# Nanobody mutations at the interface with LYR motif-containing protein 2

## The starting design

The starting design is a 125-residue nanobody (VHH) modelled against LYR motif-containing protein 2 from Agaricomycetes. All structures and binding outcomes here are computational estimates, and none has been measured.

Target sequence: MLTLQHFVLRTKALNMYRAAIRTSKGIPDPTARRETIAWIRTEFEQAGQLEDIDAIKSRLSSLRRDLKEILPSFGLTSSKSDHP

Starting nanobody: QVQLQESGGGLVQPGGSLRLSCAASGLTRSRNVIGWFRQAPGKEREFVAMISLDDDDTDYADSVKGRFTISRDNGKNTVYLQMDSLKPEDTAVYYCAAGINLRGLTVYAYFYRSWGQGTQVTVSS

Backbone model:
Amino acid sequence: MLTLQHFVLRTKALNMYRAAIRTSKGIPDPTARRETIAWIRTEFEQAGQLEDIDAIKSRLSSLRRDLKEILPSFGLTSSKSDHP
Amino acid sequence: QVQLQESGGGLVQPGGSLRLSCAASGLTRSRNVIGWFRQAPGKEREFVAMISLDDDDTDYADSVKGRFTISRDNGKNTVYLQMDSLKPEDTAVYYCAAGINLRGLTVYAYFYRSWGQGTQVTVSS
């Protein structure tokens, strides 16, 4: 059963995914760029399989931290605040 | 600030051994990984080994498997690279680096944010 909270979190996940893919274009090494995009896809697909609200929130928070670490420009998008 | 200091490099004959040390300080987050990379003149920096400081999981480049061993002190952030059966092709500047353990990405230097100054290893008869 998906609730309004699930819709909000999945919209946030989609926006994070799109920003992460866009930012990955800045990786200079072609092999690292390709592997990072594949990693991003896998991580967001796995997050999409979660149904527990707290599990989804925790996974997205962890993903956001990792993406900021590996993608220097991540989080500088024109997106609204990181708050849901 | 994360700081990394390598030591233990030097000149050694083929078949010999060296132990490199990497003293890490200022690690402020979980899931830290310490990696060793090396760079020979005219070549790109290449992955050698990594250890996850959370669970001591390790990984090695194929070219060093069975010859090199990465380990660490309990309760400290000092990481060691034991290099046995050294070959002339192991000659390089060896760097330690700190990053976050992102499965599948820890072999790529790009994802390590903090680097030591390097220590020279020369394997020559």
């Amino acid at each position: 059963m998906l609730t309004l909270q699930h819709f909000v979190l999945r919209t946030k996940a989609l926006n994070m995914y799109r920003a992460a893919i866009r930012t990955s274009k800045g990786i200079p090494d072609p092999t690292a760029r390709r592997e990072t995009i594949a990693w991003i896809r896998t991580e967001f697909e796995q997050a999409g399989q979660l149904e527990d609200i707290d599990a989804i929130k925790s996974r997205l928070s962890s993903l956001r931290r990792d993406l900021k670490e590996i993608l220097p420009s991540f989080g500088l998008t024109s997106s609204k605040s990181d708050h849901p | 600030q994360v700081q990394l200091q390598e030591s233990g490099g030097g000149l050694v004959q083929p078949g010999g051994s060296l132990r490199l040390s990497c003293a890490a300080s200022g690690l402020t987050r979980s899931r830290n990984v310490i990696g060793w990379f090396r760079q020979a003149p005219g070549k790109e920096r290449e992955f050698v080994a990594m250890i996850s400081l959370d669970d001591d999981d390790t990984d090695y480049a194929d070219s060093v498997k069975g010859r090199f061993t990465i380990s660490r002190d309990n309760g400290k952030n000092t990481v060691y690279l034991q290099m046995d059966s050294l070959k002339p092709e192991d000659t390089a500047v060896y760097y330690c680096a700190a990053g976050i353990n992102l499965r599948g990405l820890t072999v790529y230097a790009y994802f390590y944010r903090s680097w030591g100054q390097g220590t020279q290893v020369t394997v020559s008869s």

Residues are numbered sequentially along each chain, not by an antibody scheme. The nanobody sits on a largely helical surface, mainly through CDR3. Its Ile100 rests on target Glu69, Leu102 on Trp39, Asp66 and Ile70, and Leu105 on Glu35 and Trp39. Three binder aromatics follow: Tyr108 lies against target Thr31, Ala32 and Glu35, Tyr110 against Ile27 and Pro28, and Phe111 against Ala32, Thr36 and Ile70. Binder Arg113 hydrogen-bonds to the backbone of target Glu69 and Ile70 and touches Pro72. From CDR1, Arg31 forms a salt bridge with target Asp66.

Each mutant is built on, and compared with, the best design so far, called the template.

## CDR3 across the target's helices and loop

Should the binder carry Ile100Leu+Tyr110Met, its predicted affinity for the target rises. Leu100 keeps the contact with target Glu69 and adds Asp66, while Met110 holds target Ile27 but lets go of Pro28. Elsewhere, binder Tyr108 gains a hydrogen bond to Glu35, Leu102 loses Asp66, and Phe111 loses Ala32. Leucine's different branching may extend its reach, but neither mutation can be credited alone. This mutant becomes the template.

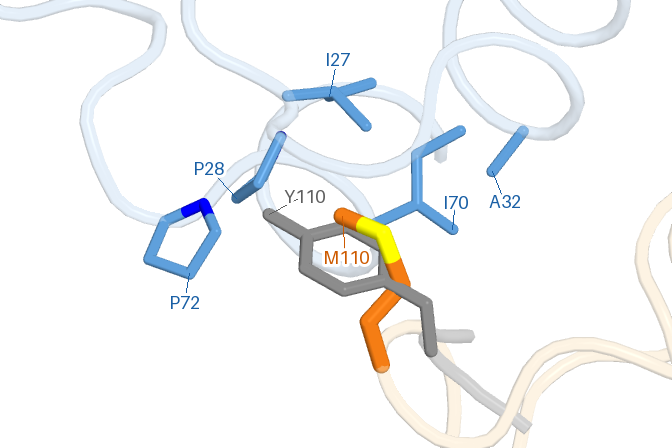
Tyr110Met beside target Ile27, Pro28, Ala32, Ile70 and Pro72, with the old side chain in gray, the new one in orange and target residues in blue. Only one of the repeated predictions is pictured each time, with dashes for its possible hydrogen bonds; the discussion ignores those that don't recur across predictions.

What Arg103Gly does to predicted binding is leave it about as it is. The CDR3 arginine only grazes target Trp39, and glycine makes no lasting contact, so this side chain appears to contribute little. The template is retained.

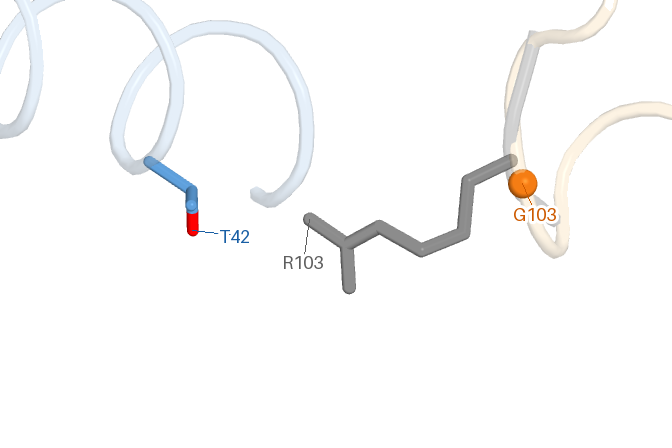
Arg103Gly near target Thr42.

Upon Leu100Asn, the complex is predicted to form far less readily. Leucine lies against target Asp66 and Glu69, whereas the mutant has no reliable docking geometry. Asparagine is similar in size but polar, which suggests that the site rewards nonpolar contact even though its residues are acidic.

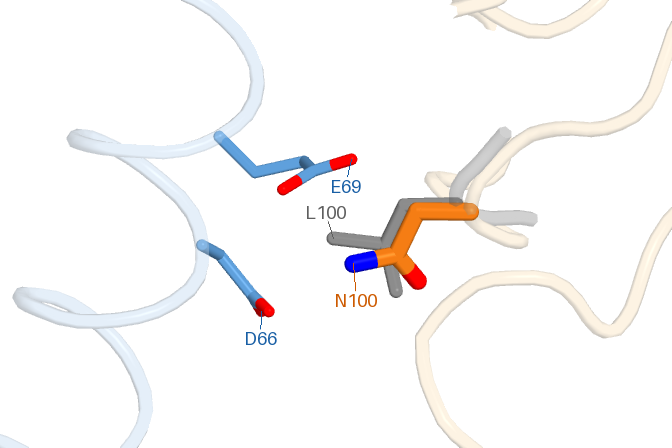
Leu100Asn with target Asp66 and Glu69.

In predicted binding, the Arg103Tyr+Tyr108Pro mutant is severely impaired, and its placement is uncertain. Arg103 has little contact to lose, but Tyr108 covers target Thr31, Ala32 and Glu35 and hydrogen-bonds to the last. Proline removes that ring and constrains the backbone, making it the likelier cause, although the two mutations are not separated.

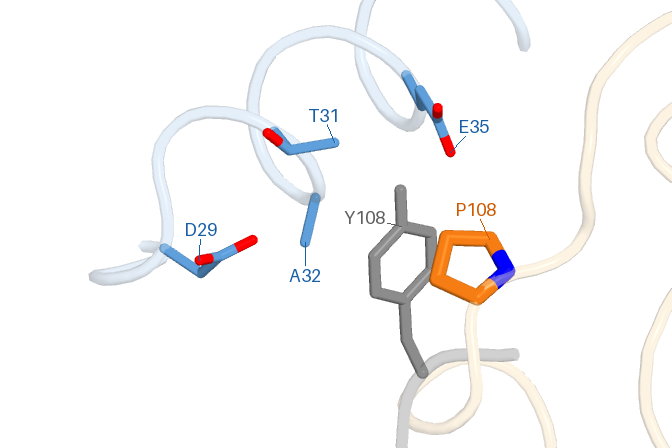
Tyr108Pro with target Asp29, Thr31, Ala32 and Glu35.

Next to the template, the Phe111Tyr mutant is predicted to bind worse. Phenylalanine sits on target Thr36 and Ile70. Tyrosine keeps Ile70 and exchanges the packing on Thr36 for a hydrogen bond, which may not repay the cost of taking its hydroxyl out of water.

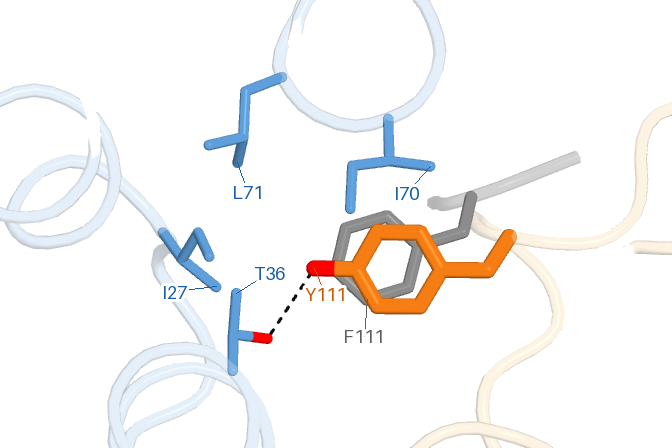
Phe111Tyr among target Ile27, Thr36, Ile70 and Leu71.

## CDR1 and CDR3 around Glu69

With Arg29Lys+Leu100His in the binder, expected affinity falls sharply, and no dependable complex is modelled. In the template, CDR1 Arg29 forms a salt bridge with target Glu69, and Leu100 touches Asp66 and Glu69. Lysine preserves the charge but changes its geometry, while histidine puts another polar group at position 100. Either could contribute.

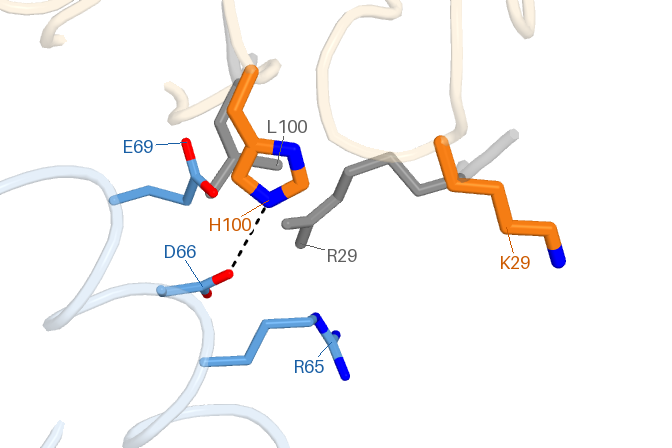
Arg29Lys+Leu100His facing target Arg65, Asp66 and Glu69.

The predicted effect of Gly99Arg+Phe111Trp is to weaken binding greatly, leaving the nanobody without a well-defined position. Gly99, in CDR3, just brushes target Glu69, and Phe111 lies on Thr36 and Ile70. Both replacements are larger, so crowding at either site is plausible, whatever attraction arginine might have for the glutamate.

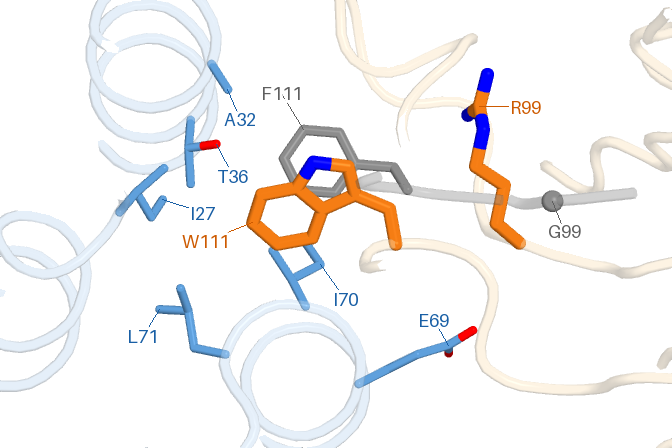
Gly99Arg+Phe111Trp with target Ile27, Ala32, Thr36, Glu69, Ile70 and Leu71.

After Arg29Trp+Met110Trp, the modelled complex forms much less readily and has no trustworthy arrangement. The first mutation removes the charge that pairs with target Glu69. The second puts a broad, rigid ring where flexible methionine meets target Ile27. Lost charge and added bulk cannot be told apart here.

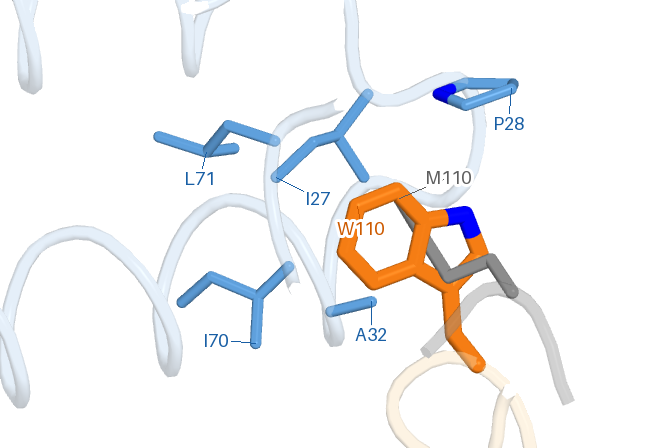
Met110Trp with target Ile27, Pro28, Ala32, Ile70 and Leu71.

Binding-wise, the Gly99Ser+Arg103Asn mutant is predicted to be heavily impaired, again with uncertain docking. The original residues only skim target Glu69 and Trp39, respectively, so lost contacts do not explain the result. Because position 103 tolerates glycine, one possibility is that CDR3 needs the backbone freedom of Gly99, though an effect of asparagine is not excluded.

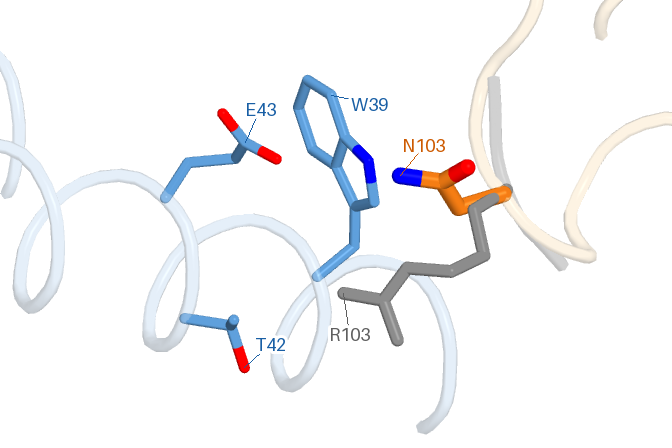
Arg103Asn near target Trp39, Thr42 and Glu43.

## The surface around Trp39 and Ile70

Compared with the template, the Leu102Val mutant is predicted to bind better. Valine touches the same target residues as leucine, Trp39 and Ile70, and the differences lie nearby. Binder Leu100 and Leu105 both gain Ile70, while Phe111 gains Ile27 and loses Thr36. The shorter side chain may let CDR3 settle more closely around Ile70. This mutant becomes the template, carrying Ile100Leu+Leu102Val+Tyr110Met.

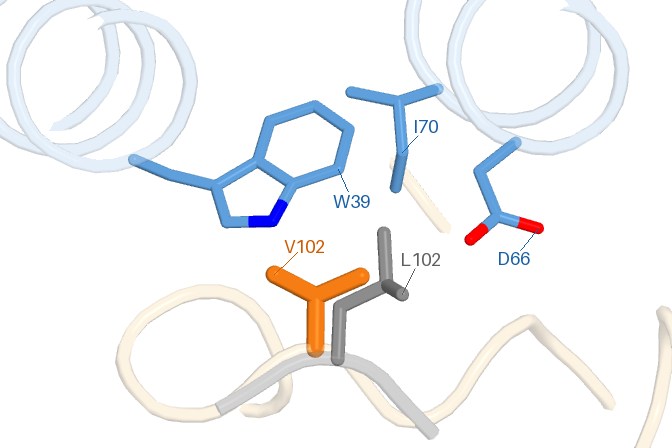
Leu102Val with target Trp39, Asp66 and Ile70.

Should the binder carry Leu105Met, its computed affinity drops steeply. Leucine's contacts include target Glu35 and Ile70, while the methionine mutant cannot be placed with confidence. Both residues are hydrophobic, so the site probably depends on leucine's compact, branched shape.

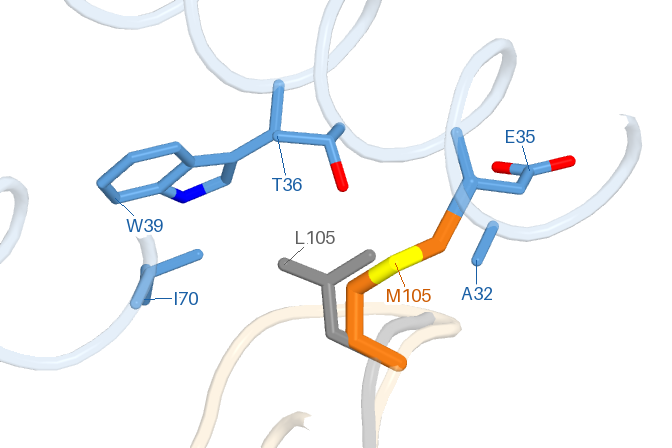
Leu105Met with target Ala32, Glu35, Thr36, Trp39 and Ile70.

What Leu100Arg+Val102Leu does to predicted binding is weaken it greatly, and no reliable pose emerges. The pair puts a charge where Leu100 covers target Asp66, Glu69 and Ile70, and restores the less favored leucine against Trp39 and Ile70. Leucine at 102 is compatible with docking in earlier templates, so arginine is the stronger suspect.

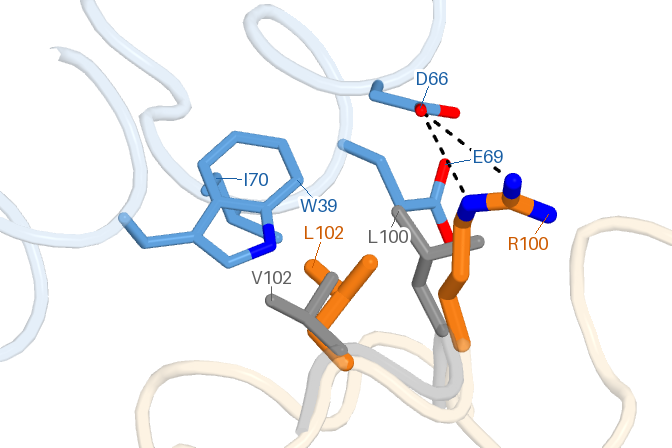
Leu100Arg+Val102Leu with target Trp39, Asp66, Glu69 and Ile70.

## The aromatic positions of CDR3

Upon Tyr108Phe, the complex is expected to form more readily. Both rings lie on target Thr31, Ala32 and Glu35, so the contacts do not explain the gain. The earlier hydrogen bond to Glu35 is already absent from this template, and removing an unpaired hydroxyl may make the ring easier to bury. The mutant becomes the template, adding Tyr108Phe to the mutations carried forward.

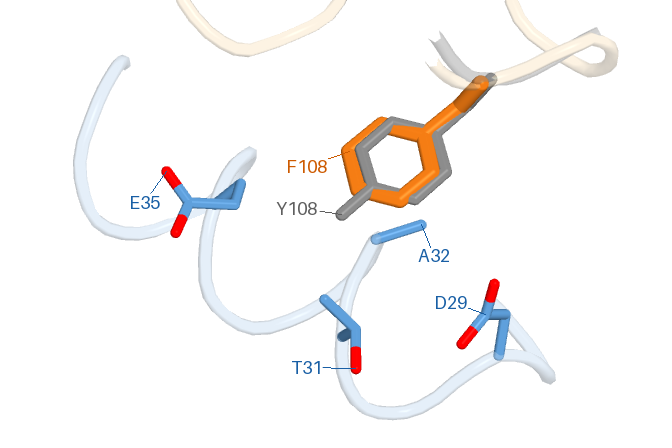
Tyr108Phe with target Asp29, Thr31, Ala32 and Glu35.

In predicted binding, the Phe111Val mutant is strongly impaired. Phenylalanine spans target Ile27, Ala32 and Ile70, whereas valine scarcely reaches Ile70, and the nanobody shifts. Binder Leu100 loses Asp66 and Ile70, and Leu105 loses Glu35. Val102 gains Asp66, but binder Arg31 comes up against the like charge of target Arg65. The ring appears to anchor the whole arrangement.

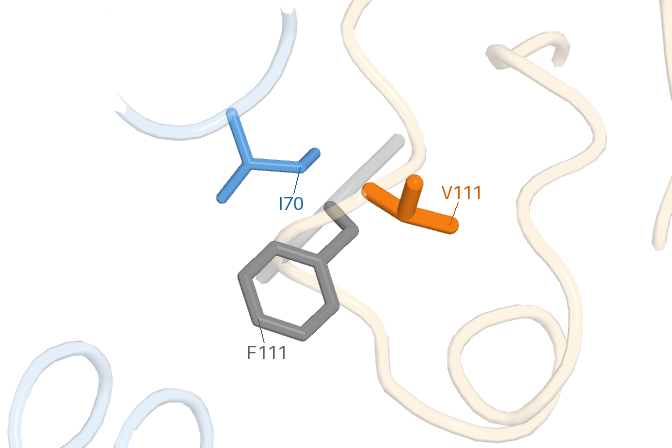
Phe111Val near target Ile70, with the old binder laid onto the new pose.

Next to the template, the Phe108Met mutant is predicted to bind far worse and has no settled pose. Methionine is nonpolar but lacks the flat face that phenylalanine presents to target Thr31, Ala32 and Glu35. Since tyrosine also supports docking, this stretch of helix seems to prefer an aromatic ring.

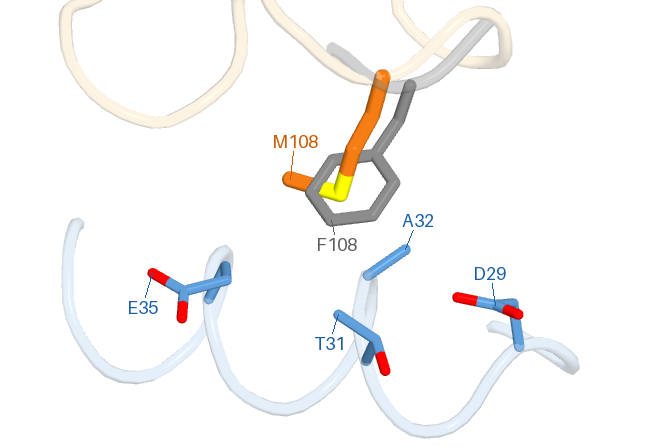
Phe108Met with target Asp29, Thr31, Ala32 and Glu35.

## The acidic patch and the end of CDR3

If the binder carries Arg113His, its predicted affinity holds roughly steady. Arginine now simply rests on target Glu69, and histidine hardly touches it. Binder Leu100 also loses Glu69, but Arg29 gains packing there and a salt bridge with Asp66, which may compensate. The template keeps Arg113.

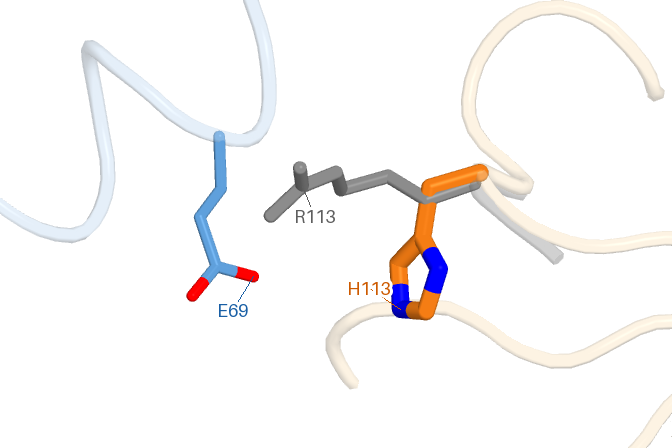
Arg113His beside target Glu69.

The computed effect of Arg31Leu is to weaken binding severely, with no dependable placement of the nanobody. Leucine cannot replace the salt bridge between this CDR1 arginine and target Asp66. That charge pair probably helps orient the binder.

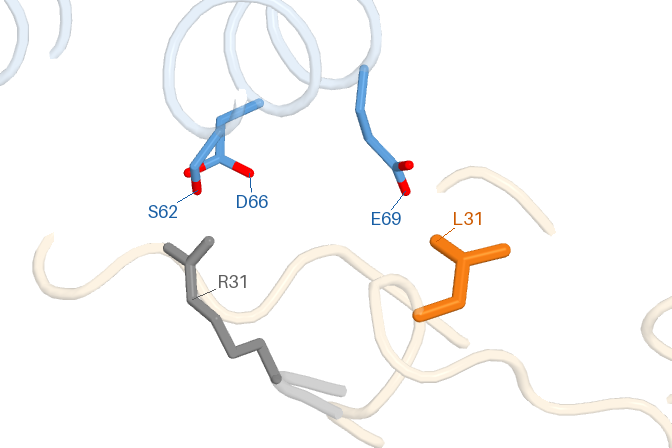
Arg31Leu with target Ser62, Asp66 and Glu69, the mutant laid onto the earlier design's pose.

Upon Leu100Arg alone, the complex is predicted to form far less readily. Arginine makes a salt bridge with target Asp66 and still touches Glu69, but gives up leucine's contact with Ile70. Meanwhile, binder Arg31 switches its salt bridge from Asp66 to Glu69. The new charge thus seems to compete for an acid already paired, at the expense of hydrophobic packing.

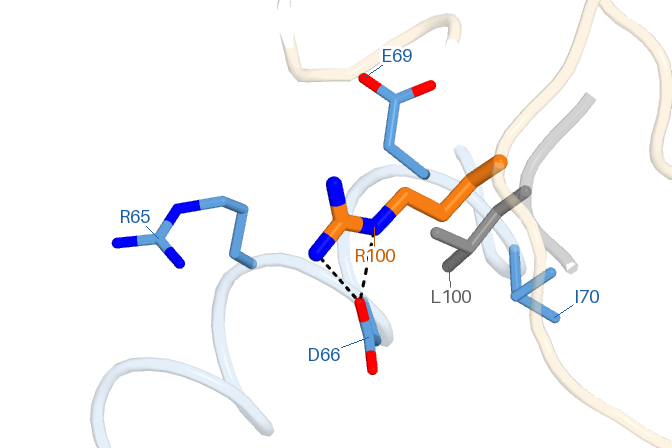
Leu100Arg with target Arg65, Asp66, Glu69 and Ile70.

Binding-wise, the Met110Phe+Arg113Asn mutant is predicted to be greatly impaired. Phe110 adds target Pro28 to the Ile27 contact, and Asn113 replaces packing on Glu69 with a hydrogen bond. However, binder Val102 and Leu105 both lose Ile70. Gains at the edge may come at the cost of the center, though neither mutation is isolated.

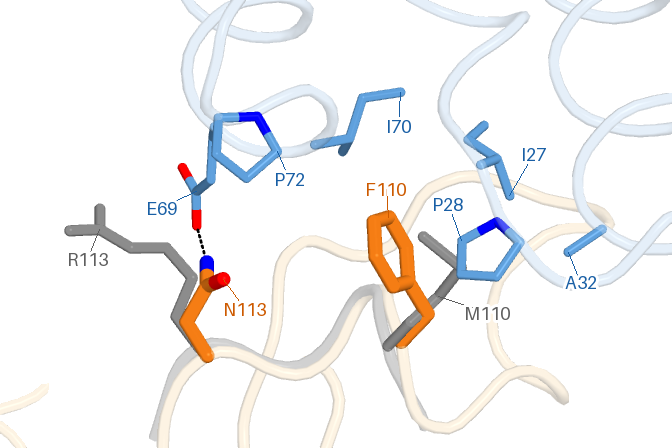
Met110Phe+Arg113Asn with target Ile27, Pro28, Ala32, Glu69, Ile70 and Pro72.

## The final design and the target's preferences

The best design overall carries Ile100Leu+Leu102Val+Tyr108Phe+Tyr110Met. It is predicted to bind far better than the starting nanobody, with a confidently modelled interface.

Final nanobody: QVQLQESGGGLVQPGGSLRLSCAASGLTRSRNVIGWFRQAPGKEREFVAMISLDDDDTDYADSVKGRFTISRDNGKNTVYLQMDSLKPEDTAVYYCAAGLNVRGLTVFAMFYRSWGQGTQVTVSS

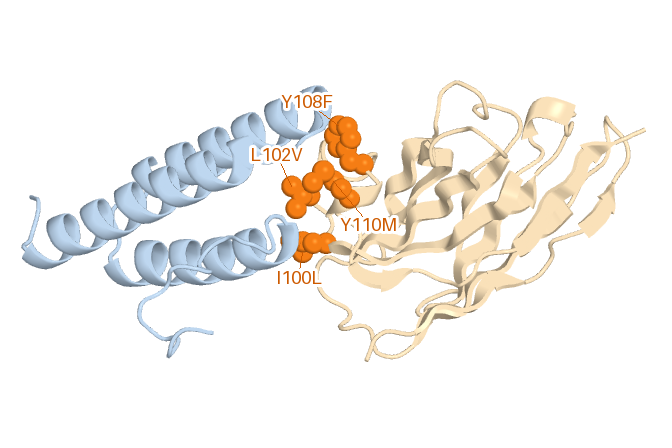
The whole final complex, with the target in pale blue, the binder in pale orange and the side chains that differ from the start as orange spheres.

The predictions favor a closely fitted hydrophobic CDR3 gathered around target Ile70. Binder position 100 suits leucine, which also covers Asp66 and Glu69, while valine at 102 and leucine at 105 meet Trp39. Phenylalanine is preferred to tyrosine both at 108, over target Thr31, Ala32 and Glu35, and at 111, which links Ile27, Ala32 and Ile70. Methionine at 110 serves against Ile27, although it is never tested alone. In CDR1, the predictions favor keeping Arg31 paired with target Asp66. Binder positions 103 and 113 look more forgiving, accepting glycine and histidine, respectively, without gain.

The predictions argue against polar or charged residues at binder position 100, methionine at 105 or 108, and shrinking the ring at 111. Replacing Arg29 or Gly99 also looks risky, though the evidence comes only from double mutants. In these models, a new hydrogen bond or salt bridge does not make up for lost nonpolar packing at the center of the interface.